The target is a nitroreductase family deazaflavin-dependent oxidoreductase from Nocardia uniformis: MNGRIGGHLPGWPSARILLLDHIGAKSGIHRTSPLMYHDEGEFVAVVASKGGQPTHPAWFHNLKANPDTTIQIDSAVQRVRARVATDAERDSLWQRCVAFYPGYEFFQRITRGRKIPIVILEPRE

The starting design is a 66-residue minibinder: DKEFEKLQKKYYKEGLKIYKKTKDYTEKGKNLLKHAKFVGKELSKKFSKNKVIFFLQLLIDIEDFD

Predicted complex (target, then binder):
Amino acid sequence: MNGRIGGHLPGWPSARILLLDHIGAKSGIHRTSPLMYHDEGEFVAVVASKGGQPTHPAWFHNLKANPDTTIQIDSAVQRVRARVATDAERDSLWQRCVAFYPGYEFFQRITRGRKIPIVILEPRE
Amino acid sequence: DKEFEKLQKKYYKEGLKIYKKTKDYTEKGKNLLKHAKFVGKELSKKFSKNKVIFFLQLLIDIEDFD
Repeated sequence: MNGRIGGHLPGWPSARILLLDHIGAKSGIHRTSPLMYHDEGEFVAVVASKGGQPTHPAWFHNLKANPDTTIQIDSAVQRVRARVATDAERDSLWQRCVAFYPGYEFFQRITRGRKIPIVILEPRE
Repeated sequence: DKEFEKLQKKYYKEGLKIYKKTKDYTEKGKNLLKHAKFVGKELSKKFSKNKVIFFLQLLIDIEDFD
């Protein structure tokens, strides 16, 4: 495979949802969750918005504890490593995510001080 | 828009049923995705991209709110 993680986005709008495998940080339970994603070419970005709630979603904590995992976009399964975007990376990614979905600005406003993280999913060996 | 709100309530209730009835944590995600793809396709016929994407985010986040 040539390392591109976010393939074409077939269909609208459901093609912008991936399946994320993650492991419960405390329970150890293997989970698979659907997430919206943003194709950045060299990597995929997922936004931990949780609908504007004041706490991070469980998958965010799970990826921090166990960052090596897999995603599935349509039939393509890809091995990835998760990392939290740096402040500089987030500023750039956030602008593009909002351009796609302006609702992220609303979510950020109502979180009562939680700066919504963006997680970068990079291809791994 | 009253029609959109009525459909949101219907599809969210269906998604919650799917999530609760599915026991396996890996299958919960797959079943939610299947439901979200169906809902996105149906709502896209009548409603704007931004409305549909907003709702799909709520639907796939069921596990965080249940």

The binder's helix 2 lies along target strand residues I17, L19, R31 and T32. Helix 3 reaches across target P34 and M36 toward the aromatic F100, Y101, Y104 and F107, and the binder's tail ends near target K50.

Every structure and outcome here comes from computation, not from an experiment. Each design is compared with the parent, the best design so far. Mutations are always in the binder, and target residues are labelled as such.

## Design 1: along helix 3

Q: What do I53L, L56F and I60V do?

A: They are predicted to diminish binding. L53 and V60 both lose target M36, V60 also leaves target I17 and L35, and F56 trades target P13 for I17. All three remain hydrophobic, so shape is probably the issue.

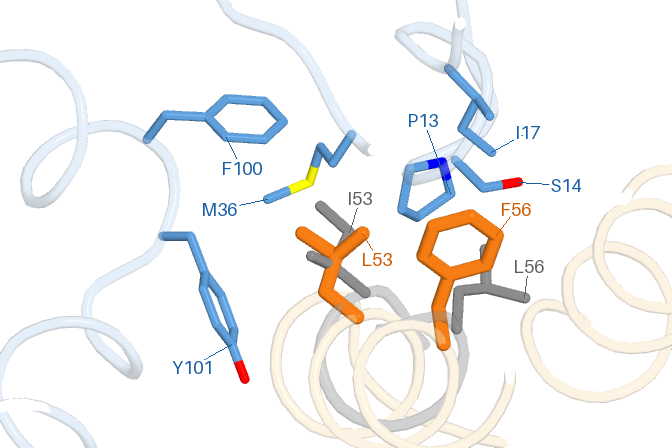
I53L and L56F near target P13, I17 and M36, with old side chains gray, new ones orange and target residues blue. Dashes in these pictures mark polar contacts in a single prediction; the text counts only contacts that most of the models share.

## Design 2: positions 50 and 60

Q: What about N50E with I60V?

A: The pair is predicted to diminish binding. Position 50 only grazes target Y101 before and after, while V60 again loses target L35 and M36. Valine may be too short here, though it is never tested alone.

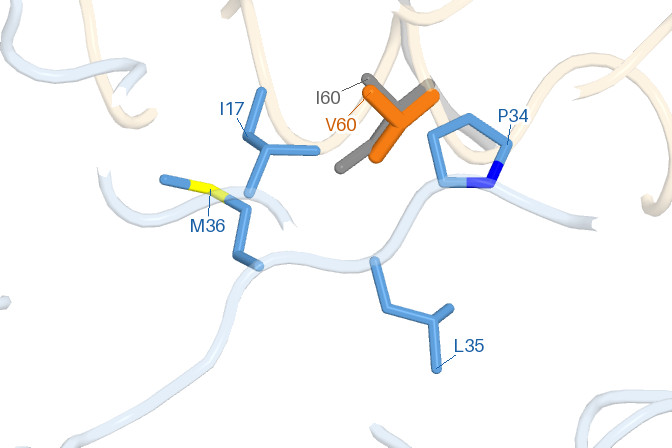
I60V beside target I17, P34, L35 and M36.

## Design 3: helix 2 and the tail

Q: How do H35F and F65Q fare?

A: Predicted binding diminishes. Position 35 has no lasting target contact in either form. F65 rests against target K50 and Q53, whereas Q65 finds no partner, which may account for the drop.

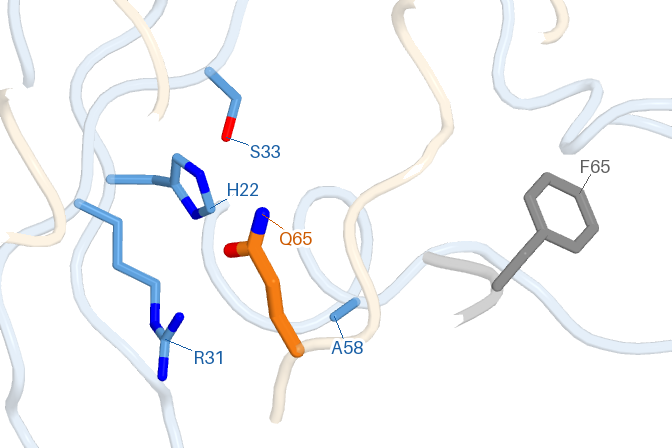
F65Q with target R31, S33 and A58, the old binder overlaid on the new pose.

## Design 4: positions 57 and 65

Q: What follows from Q57H and F65E?

A: They are predicted to boost binding, and this design becomes the parent. Q57 contacts target M36, Y101 and Y104. In a shifted pose, H57 sits among target W12, Y101, Y104 and F107 and hydrogen-bonds to Y101. A polar ring plausibly suits this aromatic patch. E65 merely brushes target A58, but the two effects cannot be separated.

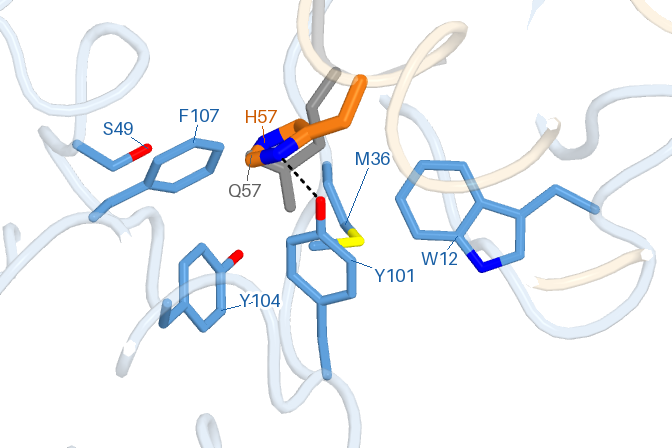
Q57H among target W12, Y101, Y104 and F107.

## Design 5: both interface helices

Q: What do K37W, I53V and E63W change?

A: Together they are predicted to diminish binding sharply. W63 loses the glutamate's contact with target P57 and its hydrogen bond to the target A58 backbone. W37 keeps target P10 but not L9, while V53 retains its partners. The added bulk finds nothing new to grip.

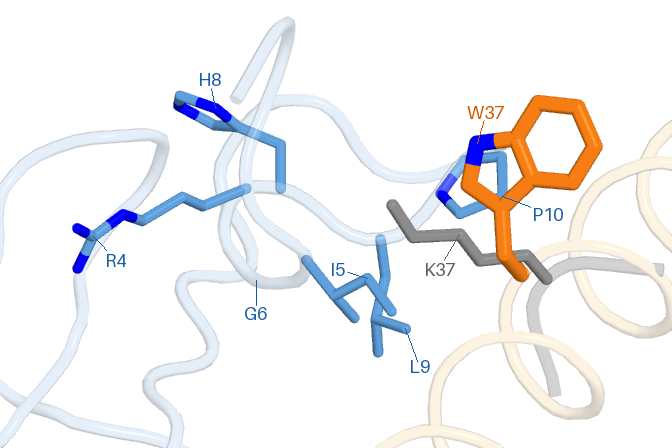
K37W near target L9 and P10.

## Design 6: positions 26, 37 and 54

Q: How does the parent take T26A, K37M and F54Y?

A: Binding is predicted to diminish. A26 stays peripheral, and M37 loses target P10. Y54 keeps target F107 and gains a backbone hydrogen bond to target Y101, but leaves F106. Binder H57 loses its own bond to that tyrosine, perhaps cancelling the gain.

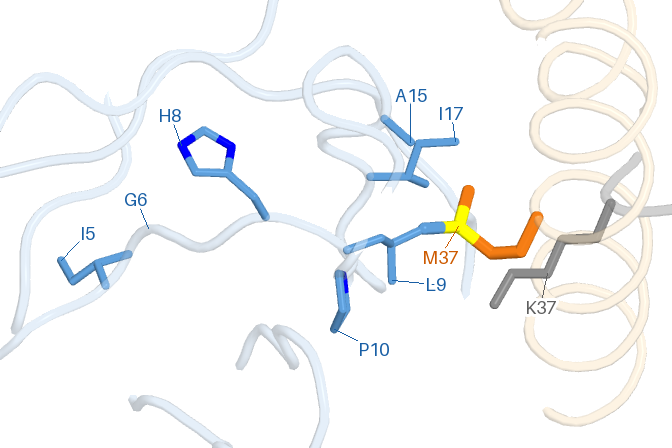
K37M near target L9, P10 and I17.

## Design 7: positions 41, 63 and 66

Q: What comes of K41R, E63F and D66Q?

A: They are predicted to diminish binding greatly. R41 settles against target P10, but F63 has no stable partner. D66 hydrogen-bonds to the target's K26–S27 loop and forms a salt bridge with target R31. Neutral Q66 loses both the loop and the charge pairing, a likely cost.

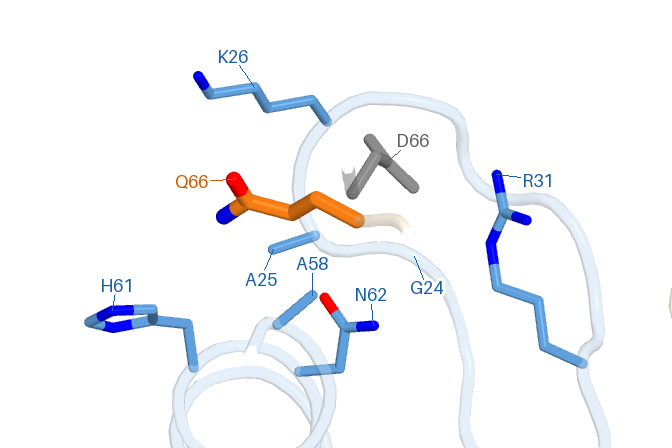
D66Q near target K26, R31 and A58.

## Design 8: position 30 and the tail

Q: And K30N, E65L and D66E?

A: Predicted binding diminishes steeply. N30 loosens the contact with target L19, and L65 only skims target K50. E66 keeps the aspartate's charge yet loses all its contacts, suggesting that length matters as well as charge.

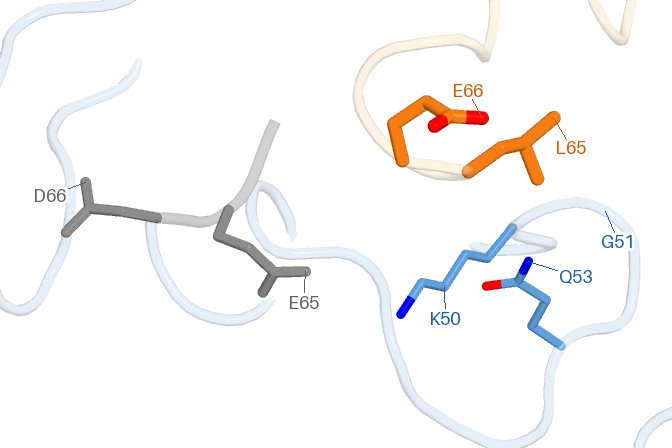
D66E and E65L with target K50, G51 and Q53, the old binder overlaid on the new pose.

## Design 9: along helix 2

Q: What is the effect of K34I and S44Y?

A: They are predicted to diminish binding substantially. I34 gains target I5, and Y44 presses on target G11, which serine only grazes. Elsewhere, binder H57 loses target W12 and binder D66 stops packing against target S27. The contacts do not clearly explain so large a drop.

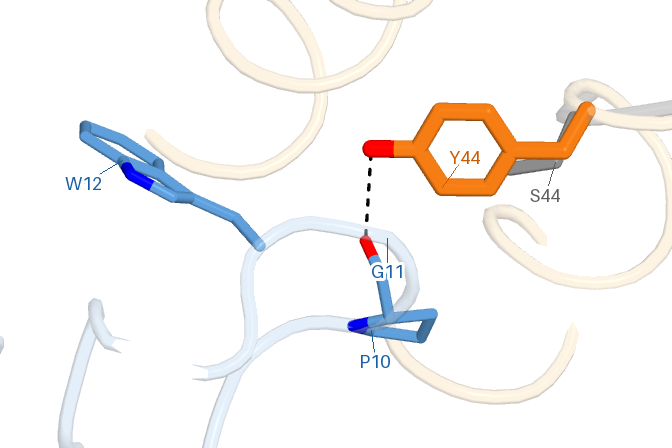
S44Y beside target P10, G11 and W12.

## Design 10: positions 36, 37 and 54

Q: Where do A36Q, K37E and F54H lead?

A: They are predicted to diminish binding markedly. Q36 reaches target P34, while E37 reverses a charge and loses target L9. H54 leaves target F106 and hydrogen-bonds to target Y101 as binder H57 loses that bond. As with F54Y, a more polar ring may disturb the aromatic patch.

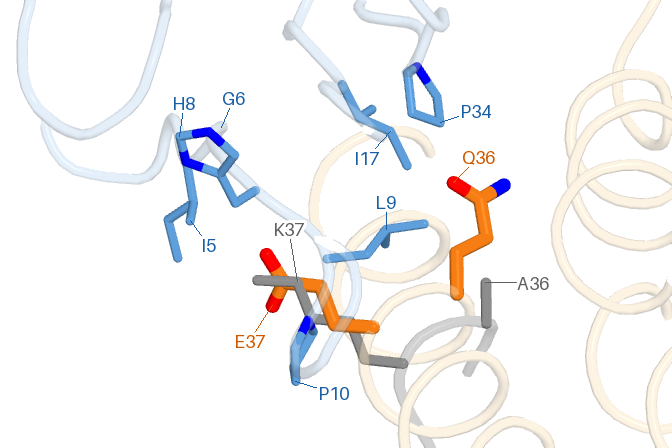
K37E and A36Q near target L9, P10 and P34.

## Design 11: helices 1 and 3

Q: What do Q8M, I60L and E63A bring?

A: The trio is predicted to boost binding and is carried forward as the parent. Position 8 stays off the interface. In the old parent I60 only brushes the target, whereas L60 packs against target I17, P34 and L35. A63 gives up the bond to target A58. The pose shifts, bringing binder L32 onto target P34 and binder K37 into a salt bridge with target D74. Closer packing on the strands is a plausible cause, though no mutation is isolated.

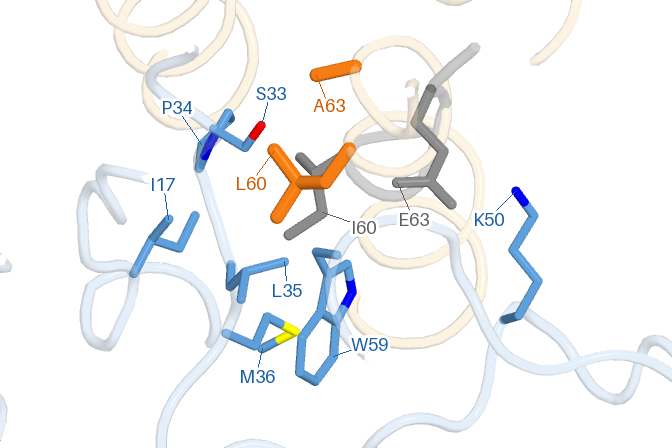
I60L and E63A near target I17, S33, P34 and L35.

## Design 12: the tail aspartates

Q: What happens with D64N and D66G?

A: Binding is predicted to diminish sharply. D64 pairs with target K50 and accepts hydrogen bonds from the backbone of target A58 and W59. N64, similar in size but uncharged, keeps none of these. G66 has no side chain to hold the backbone of target A25, K26 and S27. Both carboxylates appear to act as anchors.

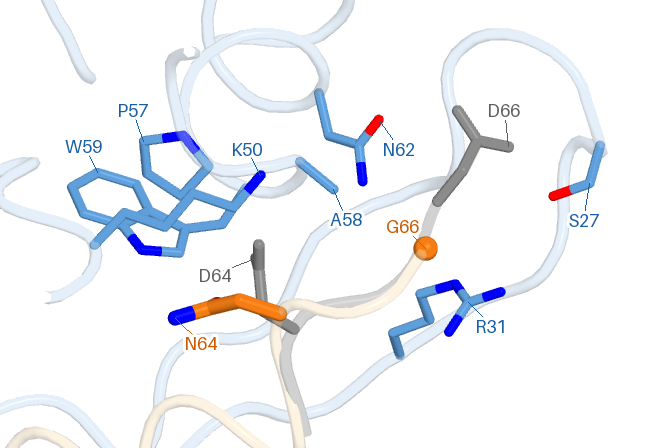
D66G and D64N near target S27, K50, A58 and W59.

## Design 13: positions 32, 44 and 54

Q: How do L32A, S44A and F54L turn out?

A: They are predicted to diminish binding heavily. A32 no longer reaches target P34, and A44 lacks the hydroxyl that bonds to the target G11 backbone. L54 still meets target F107. The pose moves and binder K37 loses target D74, so several losses may add up.

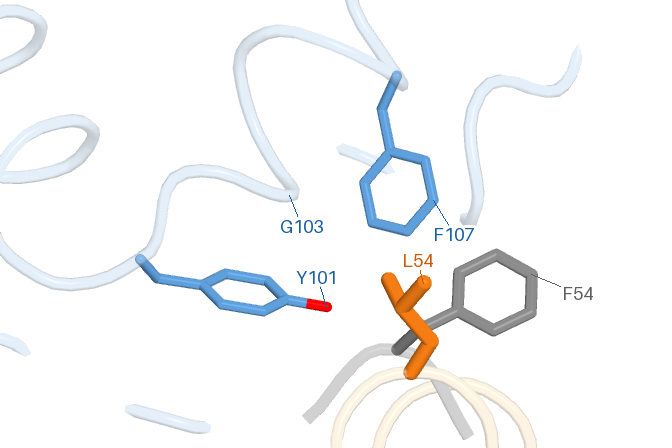
F54L near target Y101 and F107.

## Design 14: charge in the tail

Q: What if the tail takes D64R and D66R?

A: Predicted binding diminishes greatly. In a shifted pose, R64 stays against target K50 and P57 but cannot form the salt bridge. R66 leaves the target's K26 loop, keeping just a backbone bond to target R31. Positive charges probably suit this basic surface poorly.

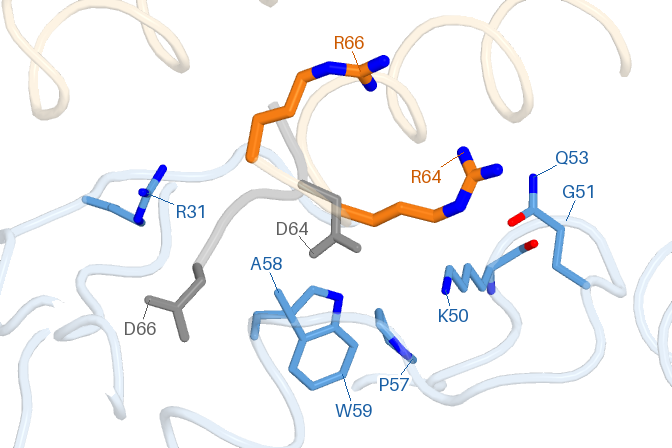
D64R and D66R near target R31, K50 and P57.

## Design 15: around target P34

Q: What do L32I, L60F and A63M do?

A: Predicted binding is about unchanged, so the parent stays. I32 keeps target P34, F60 has the same partners as leucine, and M63 packs against target S33 and P34. A few contacts lapse elsewhere. This surface seems to accept several hydrophobic shapes.

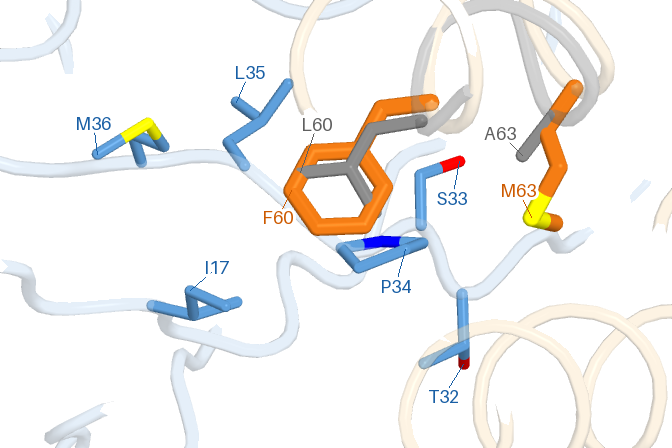
L60F and A63M beside target I17, S33, P34 and L35.

## Design 16: positions 36, 41 and 60

Q: What about A36L, K41G and L60I?

A: They leave predicted binding essentially level, and are not kept. I60 holds target L35 but lets go of I17 and P34, the very residues L36 picks up, so one may compensate for the other. G41 loses only a glancing contact with target S14.

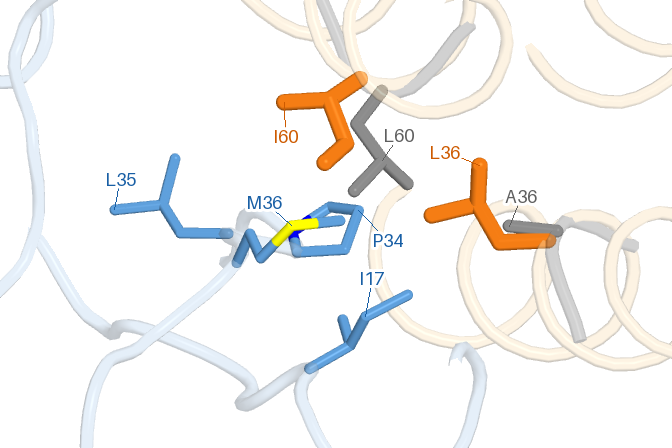
L60I and A36L around target I17, P34 and L35.

## Design 17: positions 26, 57 and 66

Q: What results from T26S, H57G and D66G?

A: They are predicted to diminish binding severely. S26 loosens from target T32. G57 loses the ring's packing in the aromatic patch and its hydrogen bond to target Y104, while G66 again releases the target loop. The pose shifts, and either glycine could be largely responsible.

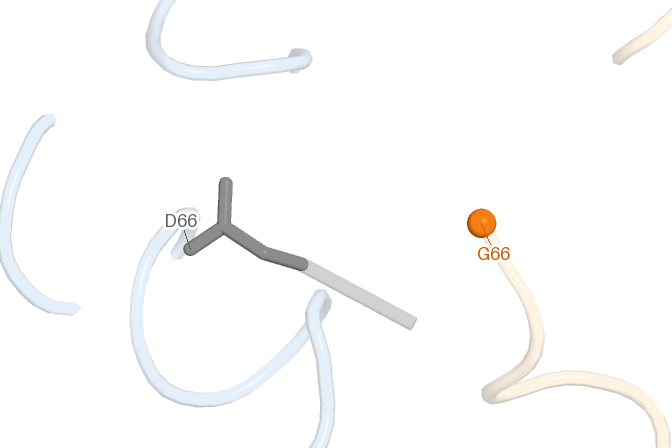
D66G, with the old binder overlaid on the new pose and no target residue close enough to draw.

## Design 18: positions 50, 61 and 65

Q: How do N50M, D61W and E65Q compare with the parent?

A: They are predicted to diminish binding considerably. M50 moves from target Y101 to P102, and binder K49 loses target F100. W61 keeps target K50 and adds Q53. Q65 forfeits the salt bridge that E65 makes with target R31 in this parent, again pointing to the tail's negative charge.

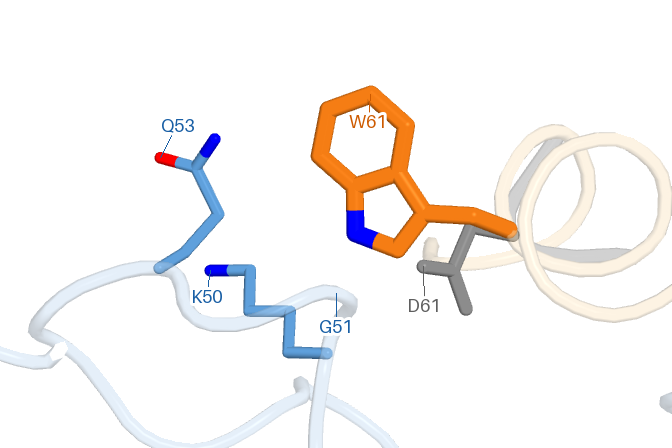
D61W near target K50, G51 and Q53.

## Design 19: positions 50 and 64

Q: What do N50D and D64H change?

A: Binding is predicted to diminish sharply. D50 slackens against target Y101. H64 bonds to the target P34 backbone but loses the salt bridge with target K50, and binder E65 switches from target R31 to K50. The new bonds apparently cannot replace the aspartate's.

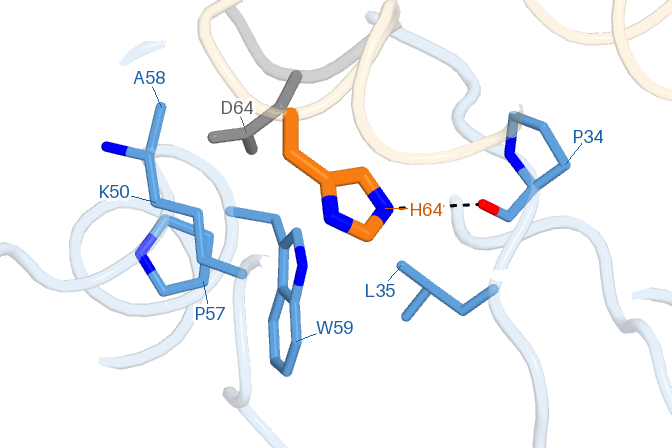
D64H near target P34, K50, A58 and W59.

## What this target wants

The best design overall is design 11, which carries Q8M, Q57H, I60L, E63A and F65E: DKEFEKLMKKYYKEGLKIYKKTKDYTEKGKNLLKHAKFVGKELSKKFSKNKVIFFLHLLLDIADED

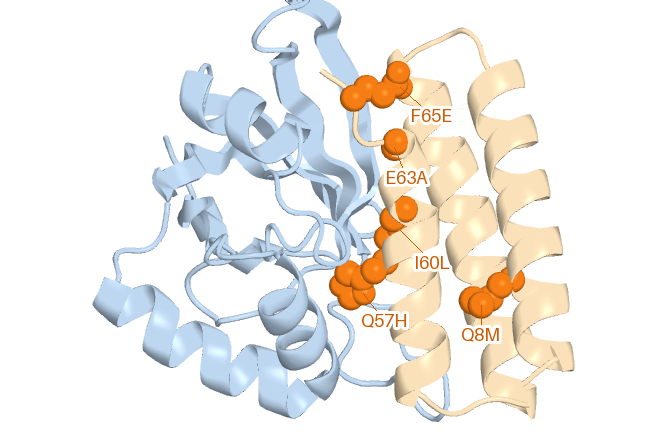
The final complex, target pale blue and binder pale orange, with side chains that differ from the start as orange spheres.

Its interface is modelled with confidence, and its predicted binding is far stronger than the starting design's. Because mutations come in groups, preferences at single positions remain inferences.

At the target's aromatic patch, the predictions favor binder H57, with its ring and hydrogen bond, supported by I53 and F54. Across target I17, P34 and L35, they favor hydrophobic side chains at binder positions 32, 33 and 60. Leucine serves at 60, and phenylalanine or isoleucine is tolerated alongside other changes. Binder S44 and K37 add polar links to target G11 and D74.

The clearest predicted preference is an acidic tail: D64 for target K50 and the A58–W59 backbone, E65 for target R31, and D66 for the target's A25–S27 loop. Every design that replaces either aspartate fares far worse, even with glutamate at 66.

The predictions argue against neutral or positive replacements in that tail, large aromatics at 63, valine at 60, polar rings at 54, and trimming away the side chains at 32 and 57.